Binder design for the RYK WIF domain

The target is the WIF domain of human tyrosine-protein kinase RYK.

Target sequence: LYLSEDEVRRLIGLDAELYYVRNDLISHYALSFSLLVPSETNFLHFTWHAKSKVEYKLGFQVDNVLAMDMPQVNISVQGEVPRTLSVFRVELSCTGKVDSEVMILMQLNLTVNSSKNFTVLNFKRRKMC

Starting minibinder sequence: GPPVAFSEEEAEQIFMENFDEIVARLRALGLYKGGGRAENPEFIFLRWQSYYDKAVEEGLLIYTPEQMLDEYIRYLVEANQ

A model of the two together, with the target as the first chain:
């Protein structure tokens, strides 16, 4: 799971990719970042796939529901991680009622091969509304 | 012998342990690129992660943390050319 070069350029202004998970390694350091999302950026893009059966569940939390609606995704909030490289999109919609920095937590729960092994990935963003 | 002696996880640890030194070297050389957020750890780590990938792909001879820092700075200087 990673951010493509285009996404990193949109958020950070650098020509690079950001990997959270690859080669069965989780970068907990990368997950610790709380990336800034400029006010004009209303969509986030995540690139992912799995080589084996991996089930997922997505959840969202925001710290200021007066400033921003709950995030929406263009995929089911639970299902199976695609077996081919795919992108999902998260929509961030400011209400227009309050100007505020909104802390967003996207929680991705992964279950590998229906085992008892559970992995929780937390993605933090600071949306400017 | 083997080129890059550090796994991806070990390279990440080297970055974290040497973050202040990396920032100091980048400031001294004026090598922050990509915008006003360039001093944030996330920006520097992105470049470090890309550097690690390139070092492994090219088979660079990196056996100590100091060598890894030195090669990283050289990588950024060359990319800025």
């Amino acid at each position: 799971l990673y951010l493509s070069e285009d996404e990193v350029r949109r958020l950070i202004g650098l020509d690079a990719e950001l990997y959270y998970v690859r080669n069965d390694l989780i970068s907990h350091y990368a997950l610790s970042f709380s990336l800034l999302v400029p006010s004009e950026t209303n969509f986030l893009h995540f690139t992912w796939h799995a080589k084996s059966k991996v089930e997922y569940k997505l959840g969202f939390q925001v710290d200021n529901v007066l400033a921003m609606d709950m995030p929406q995704v263009n995929i089911s909030v639970q299902g199976e991680v695609p077996r081919t490289l795919s992108v999902f999109r998260v929509e961030l919609s400011c209400t227009g009622k309050v100007d505020s920095e909104v802390m967003i937590l996207m929680q991705l729960n992964l279950t590998v091969n229906s085992s008892k092994n559970f992995t929780v990935l937390n993605f933090k963003r600071r949306k400017m509304c | 012998g083997p080129p890059v002696a550090f796994s991806e996880e070990e390279a990440e640890q080297i970055f974290m342990e040497n973050f202040d030194e990396i920032v100091a070297r980048l400031r001294a050389l004026g090598l922050y690129k990509g915008g006003g957020r360039a001093e944030n750890p996330e920006f520097i780590f992105l470049r470090w992660q890309s550097y690690y990938d390139k070092a492994v792909e090219e088979g660079l001879l990196i056996y100590t943390p100091e060598q890894m820092l030195d090669e990283y700075i050289r990588y950024l200087v060359e990319a800025n050319q």

However plausible they look, the structures and binding effects here are computed, not measured.

1. Q: Is the pair M16L and F45M harmful or helpful? A: Neither, by prediction. With or without these hydrophobic swaps in binder helices 1 and 2, the design fares poorly and has no reliable placement on the target, so there are no contacts to compare. The starting design stays.

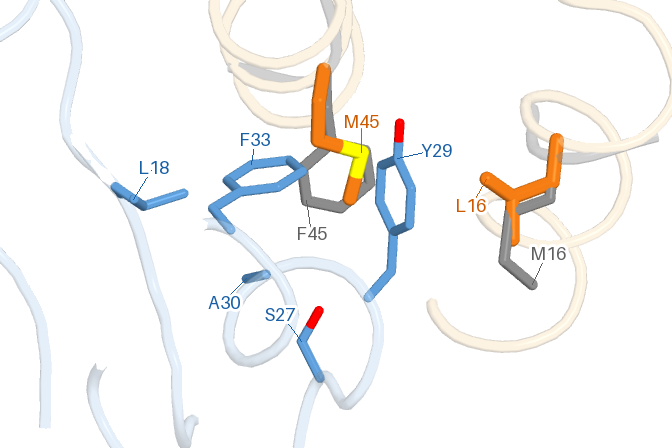
M16L and F45M, with old side chains in gray, new ones in orange, and target Leu18, Ser27, Tyr29, Ala30 and Phe33 in blue. Throughout, dashed lines are the polar contacts of just the one model drawn; a bond that most other predictions lack is treated as absent in the text.

2. Q: A quick check on E12S, G34Q and P41I: gain, loss, or wash? A: A predicted wash. These mutations, in helix 1, a loop and helix 2 respectively, leave the binder's position on the target unresolved. None is kept.

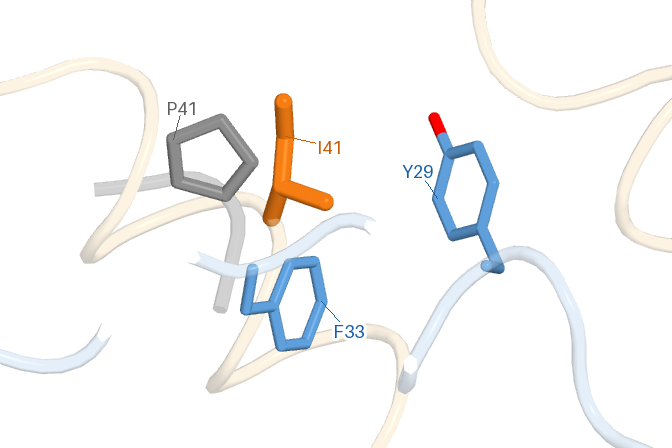
P41I with target Tyr29 and Phe33.

3. Q: Is complex formation favoured or disfavoured by M16I, L46I and Y51F? A: Strongly favoured, in the prediction. A well-defined complex now appears: binder Ile16 in helix 1 rests against target Tyr29, and binder Ile46 in helix 2 meets target Val8, Leu14 and Leu18. Binder Phe51 makes no consistent contact. The branched isoleucines plausibly suit these nonpolar surfaces, but no single mutation can take the credit. All three carry forward.

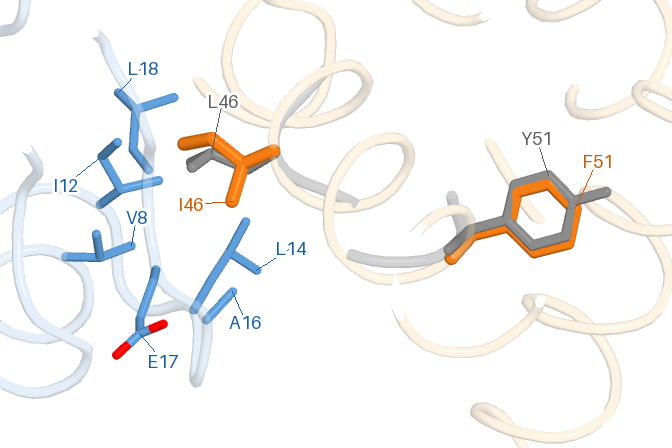
L46I and Y51F with target residues including Val8, Ile12, Leu14 and Leu18.

4. Q: Does Q49I improve complementarity at the interface? A: No, predicted binding is about the same. Binder Gln49 in helix 2 lies against target Tyr19 and hydrogen-bonds to its backbone. Isoleucine cannot make that bond and only grazes target Arg22, while binder Phe43 and Phe45 also lose contacts. The contacts do not explain why this costs so little. Gln49 stays.

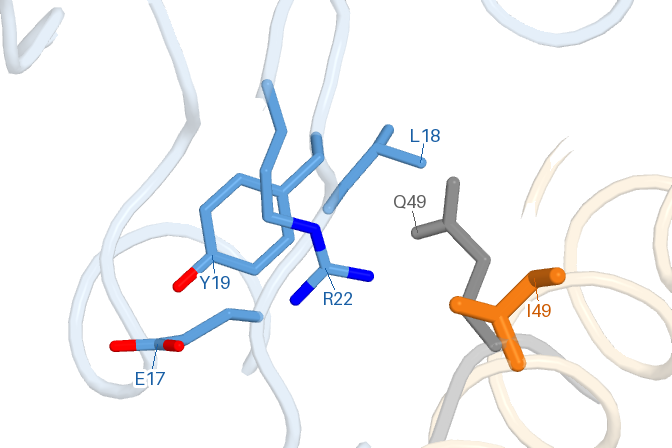
Q49I with target Glu17, Leu18, Tyr19 and Arg22.

5. Q: How would binding shift if the binder took on A5G, R37N and F43Y? A: It is expected to stay much the same. In the binder's loops, position 5 has no lasting contact either way, and Asn37 gives up arginine's faint contacts with target Leu11, Ile12 and Leu36. The ring at binder position 43 trades target Ile12 for Leu14, perhaps an even hydrophobic exchange. None is kept.

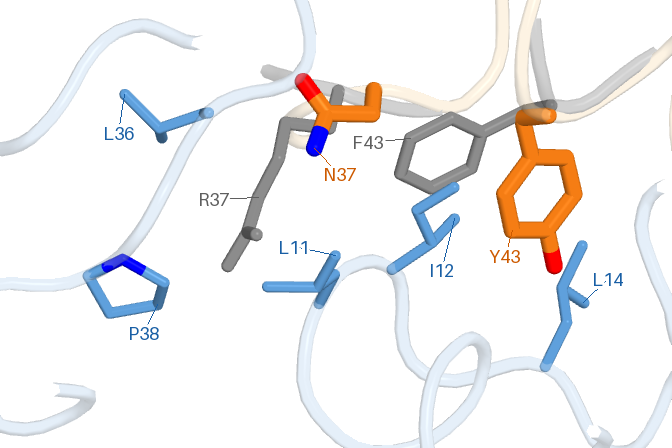
F43Y and R37N with target Leu11, Ile12, Leu14, Leu36 and Pro38.

6. Q: Is E9L harmful or helpful? A: Neither, the prediction suggests. Both glutamate and leucine at this helix 1 position lean on target Leu25. Binder Glu8 loses touch with target Leu25, and binder Phe43 with target Ile12, which may offset any benefit from the greasier side chain. Glu9 stays.

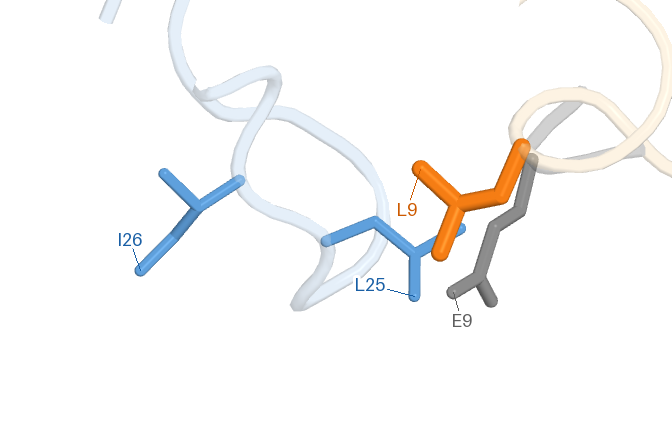
E9L with target Leu25 and Ile26.

7. Q: Do E8Y, E42F and F45M amount to a gain, a loss, or a wash? A: A large predicted loss, leaving no dependable complex. In the best design so far, binder Glu8 forms a salt bridge with target Arg22, binder Glu42 lies against target Phe33 and Leu35, and binder Phe45 nestles among target Leu18, Tyr29, Ala30 and Phe33. Losing the charge pair, adding bulk at 42 or removing the ring at 45 could each be responsible. All three are dropped.

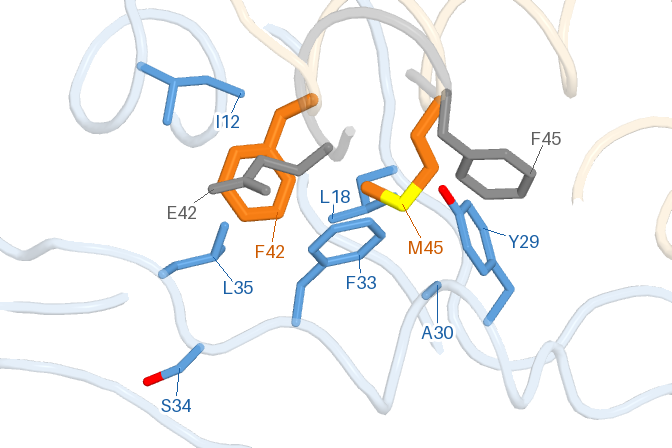
F45M and E42F with target residues including Leu18, Tyr29, Ala30, Phe33 and Leu35.

8. Q: Does I46M improve the fit to the target? A: No, modelled binding probably worsens. Methionine keeps isoleucine's contacts with target Val8, Leu14 and Leu18 and also reaches Ile12 and Leu35, but binder Phe45 loses target Ala30. A compact, less flexible side chain may matter more here than a longer reach. Binder Ile46 stays.

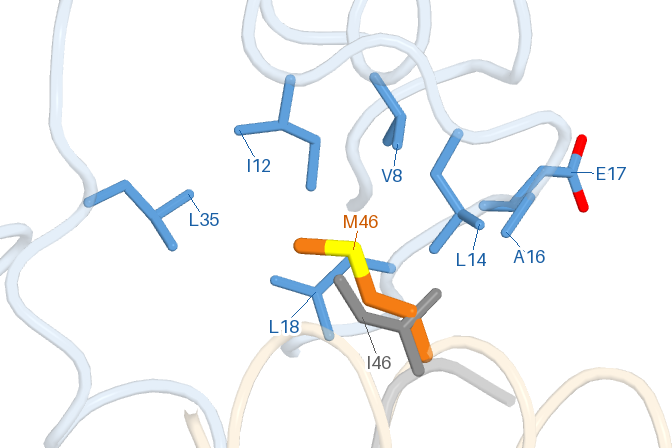
I46M with target residues including Val8, Ile12, Leu14, Leu18 and Leu35.

9. Q: Is complex formation favoured or disfavoured by S50A? A: Neither; predicted formation is essentially unaffected. Serine and alanine at this helix 2 position both just brush target Ala16. Binder Glu42, Phe45 and Ile46 shed some packing without evident cost. The mutation is not kept.

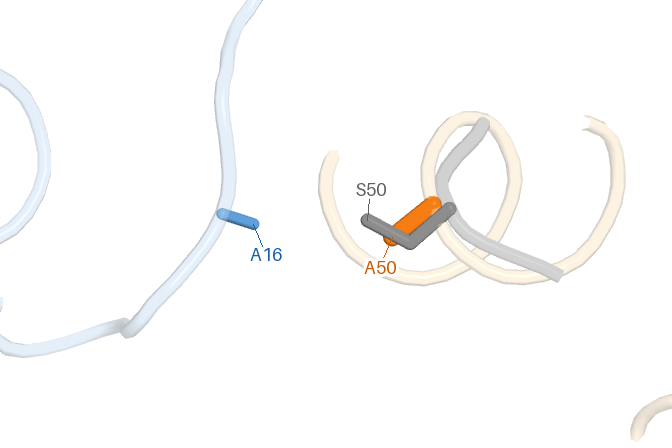
S50A with target Ala16.

10. Q: How would binding shift with G35N and G36P? A: It is predicted to strengthen. Neither binder loop position holds on to the target before or after, and binder Phe43 loses target Ile12, so contacts do not explain the gain. Replacing flexible glycines, one with rigid proline, may help set the loop's shape before binding. Both mutations carry forward.

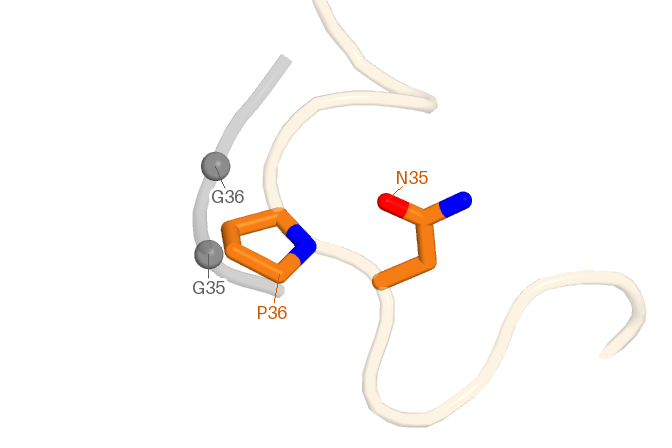
G35N and G36P, with the old binder laid onto the new pose and no target residue close enough to draw.

11. Q: Is the combination of E12T, I16Y and Q49K harmful or helpful? A: Very harmful, by prediction, and the binder can no longer be placed reliably. Beforehand, binder Glu12 hydrogen-bonds to target Ser27 and the Tyr29 backbone, binder Ile16 touches target Tyr29, and binder Gln49 bonds to the backbone of target Tyr19. Threonine may be too short, tyrosine too bulky, or lysine unwelcome near target Arg22; the trial cannot separate these. None is kept.

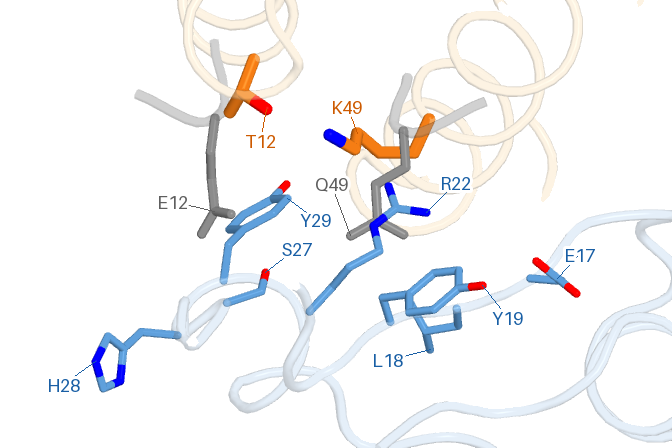
Q49K and E12T with target residues including Tyr19, Arg22, Ser27 and Tyr29.

12. Q: Do I16E, F43Y and I73L improve complementarity? A: No, computed binding worsens. Binder Glu16 still meets target Tyr29, binder Tyr43 adds target Ile12 to its Leu14 contact, and binder position 73 in helix 3 remains unengaged. Binder Pro41 loses target Phe33. Since F43Y is tolerated within trial 5, swapping a hydrophobic side chain for a charge at 16 is a reasonable but unproven suspect. All three are dropped.

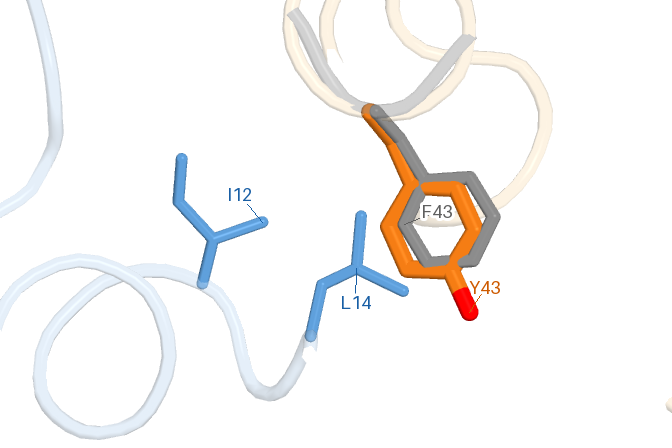
F43Y with target Ile12 and Leu14.

13. Q: Is complex formation favoured or disfavoured by E9Y? A: Neither, as modelled. Tyrosine sits against target Leu25 just as glutamate does. Together with trial 6, this suggests that the contact accepts quite different side chains. Binder Glu9 stays.

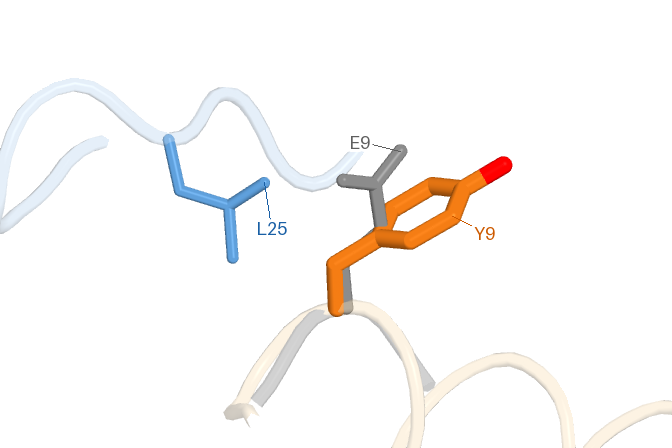
E9Y with target Leu25.

14. Q: Do E42I and I46E improve the match to the target? A: No, predicted binding worsens sharply. Binder Ile42 keeps target Phe33 but trades Leu35 for Ile12 and Leu18. Binder Glu46 leaves target Val8, Leu14 and Leu18 for Ala16 and Glu17, bonding to the Glu17 backbone but bringing two negative charges close. Binder Phe43 and Phe45 lose packing too, although binder Arg37 gains some. Repulsion and lost hydrophobic burial are likely causes, with neither mutation isolated. Both are dropped.

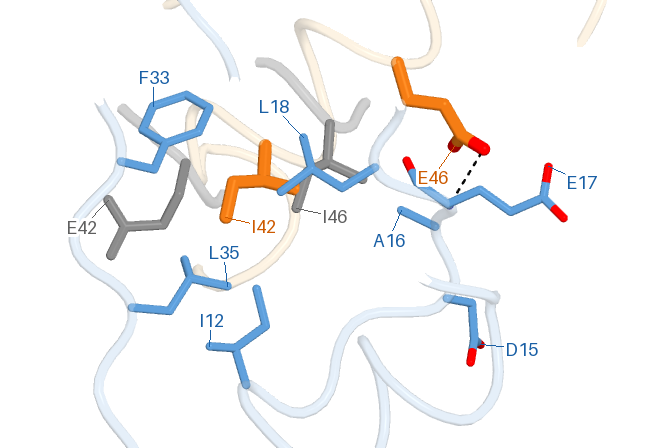
I46E and E42I with target residues including Ile12, Ala16, Glu17, Leu18 and Phe33.

15. Q: How would binding shift if the binder took on E8Q? A: It is expected to weaken. Glutamine in this helix 1 position still touches target Arg22 and Leu25, but the salt bridge to Arg22 becomes a hydrogen bond, and binder Glu9, Glu12 and Pro41 lose some packing. Because glutamine and glutamate are nearly the same size, the negative charge seems to be what matters. Binder Glu8 stays.

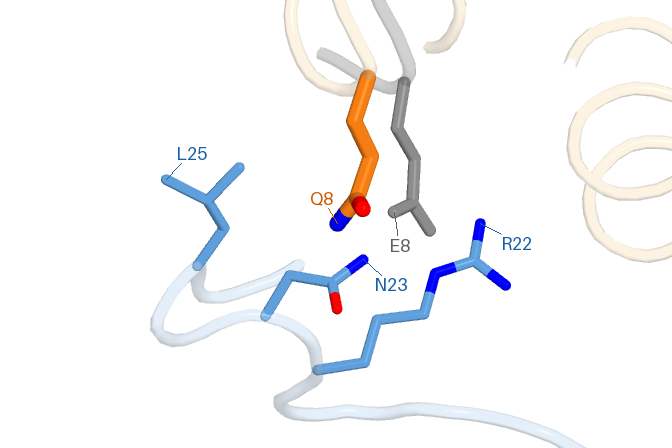
E8Q with target Arg22, Asn23 and Leu25.

16. Q: Is S50A harmful or helpful in the best design so far, which now has Asn35 and Pro36? A: Slightly helpful, by prediction. Alanine, like serine, only skims target Ala16, so the contacts offer no explanation. Its preference for helices may steady helix 2, although the wash in trial 9 suggests a marginal or context-dependent effect. Ala50 carries forward.

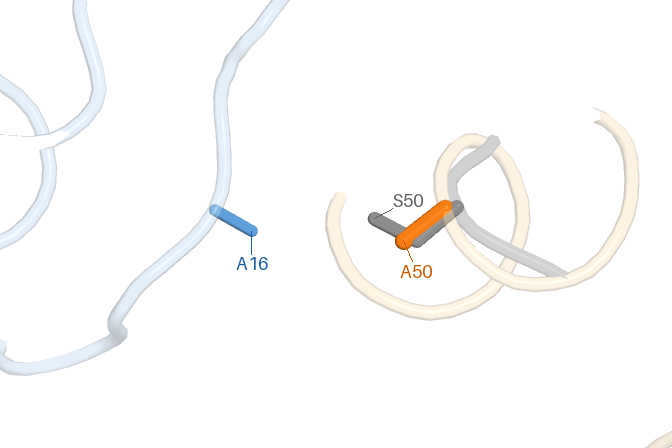
S50A with target Ala16.

17. Q: A quick check on E9L, Y72F and A79L: gain, loss, or wash? A: A computed wash. Binder Leu9 retains the contact with target Leu25, and neither helix 3 position engages the target before or after. Binder Glu8 loses target Leu25 and binder Phe45 loses target Ala30, seemingly at little cost. None is kept.

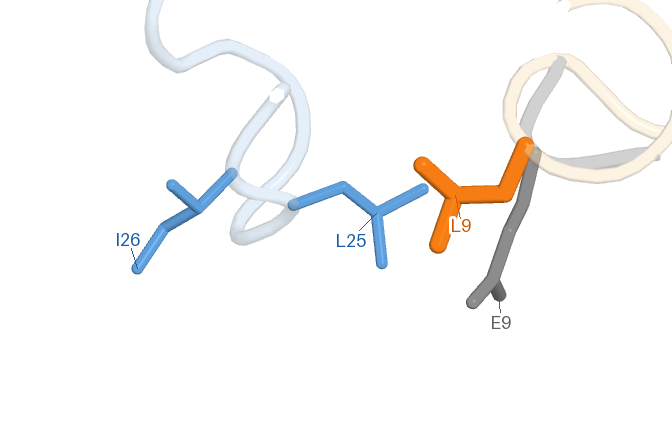
E9L with target Leu25 and Ile26.

18. Q: Is complex formation favoured or disfavoured by E9L, N40L and I44L? A: Favoured, in the prediction. Binder Leu9 stays on target Leu25, and helix 2 positions 40 and 44 make no lasting contact before or after. The neighbouring loop, however, engages: binder Asn35 hydrogen-bonds to the backbone of target Ile12, binder Ala38 rests on that residue, and binder Glu39 forms a salt bridge with target Arg126. Binder Glu8 and Ile46 lose a little packing. Since E9L alone is neutral in trial 6, the other leucines may help by repositioning the loop, though neither is tested alone. All three are kept.

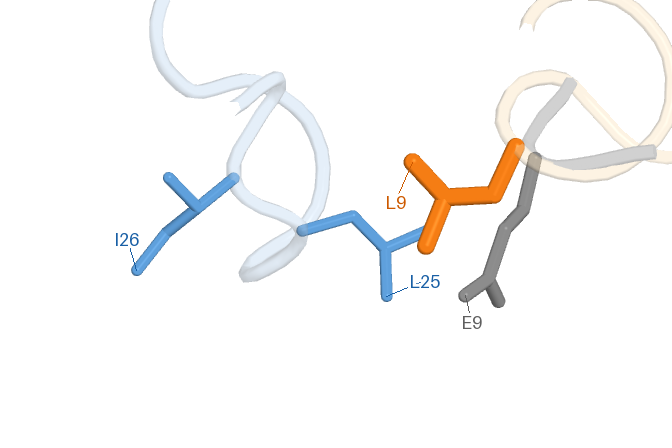
E9L with target Leu25 and Ile26.

The best design overall comes from trial 18 and is predicted to bind far better than the start. It carries E9L, M16I, G35N, G36P, N40L, I44L, L46I, S50A and Y51F.

Final sequence: GPPVAFSELEAEQIFIENFDEIVARLRALGLYKGNPRAELPEFLFIRWQAFYDKAVEEGLLIYTPEQMLDEYIRYLVEANQ

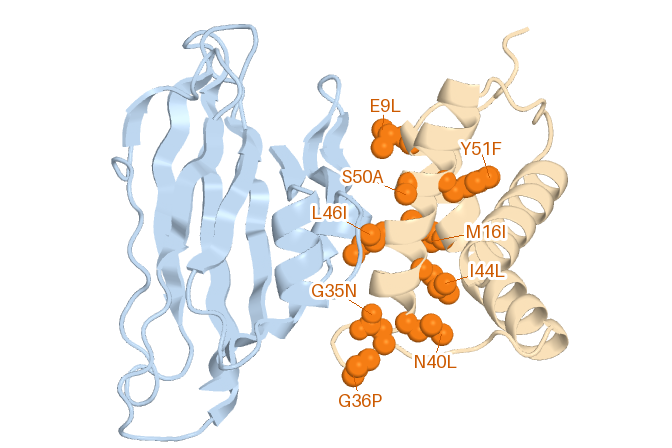
The final complex, with the target in pale blue, the binder in pale orange and side chains that differ from the start as orange spheres.

Against this target, the predictions favour a hydrophobic centre on binder helix 2: a compact, branched Ile46 on target Leu14 and Leu18, and an aromatic Phe45 among target Leu18, Tyr29, Ala30 and Phe33. Binder Glu42 and Phe43 flank this centre, while nonpolar Ile16 and Phe15 on helix 1 cover target Tyr29.

Around it, they favour a negative charge at binder position 8 facing target Arg22, which binder Asp53 also pairs with. The best design also keeps binder Glu12 hydrogen-bonded to target Ser27 and Tyr29, and has a less glycine-rich loop that reaches target Ile12 and Arg126. Binder position 9 is permissive, position 49 tolerates isoleucine, and positions without direct contacts can still improve predicted binding.

The predictions argue against neutralising binder Glu8, and probably against methionine at 46. On the less certain evidence of combined mutations, they also disfavour glutamate at binder positions 16 or 46, tyrosine at 16, lysine at 49, and replacing Glu12, Glu42 or Phe45.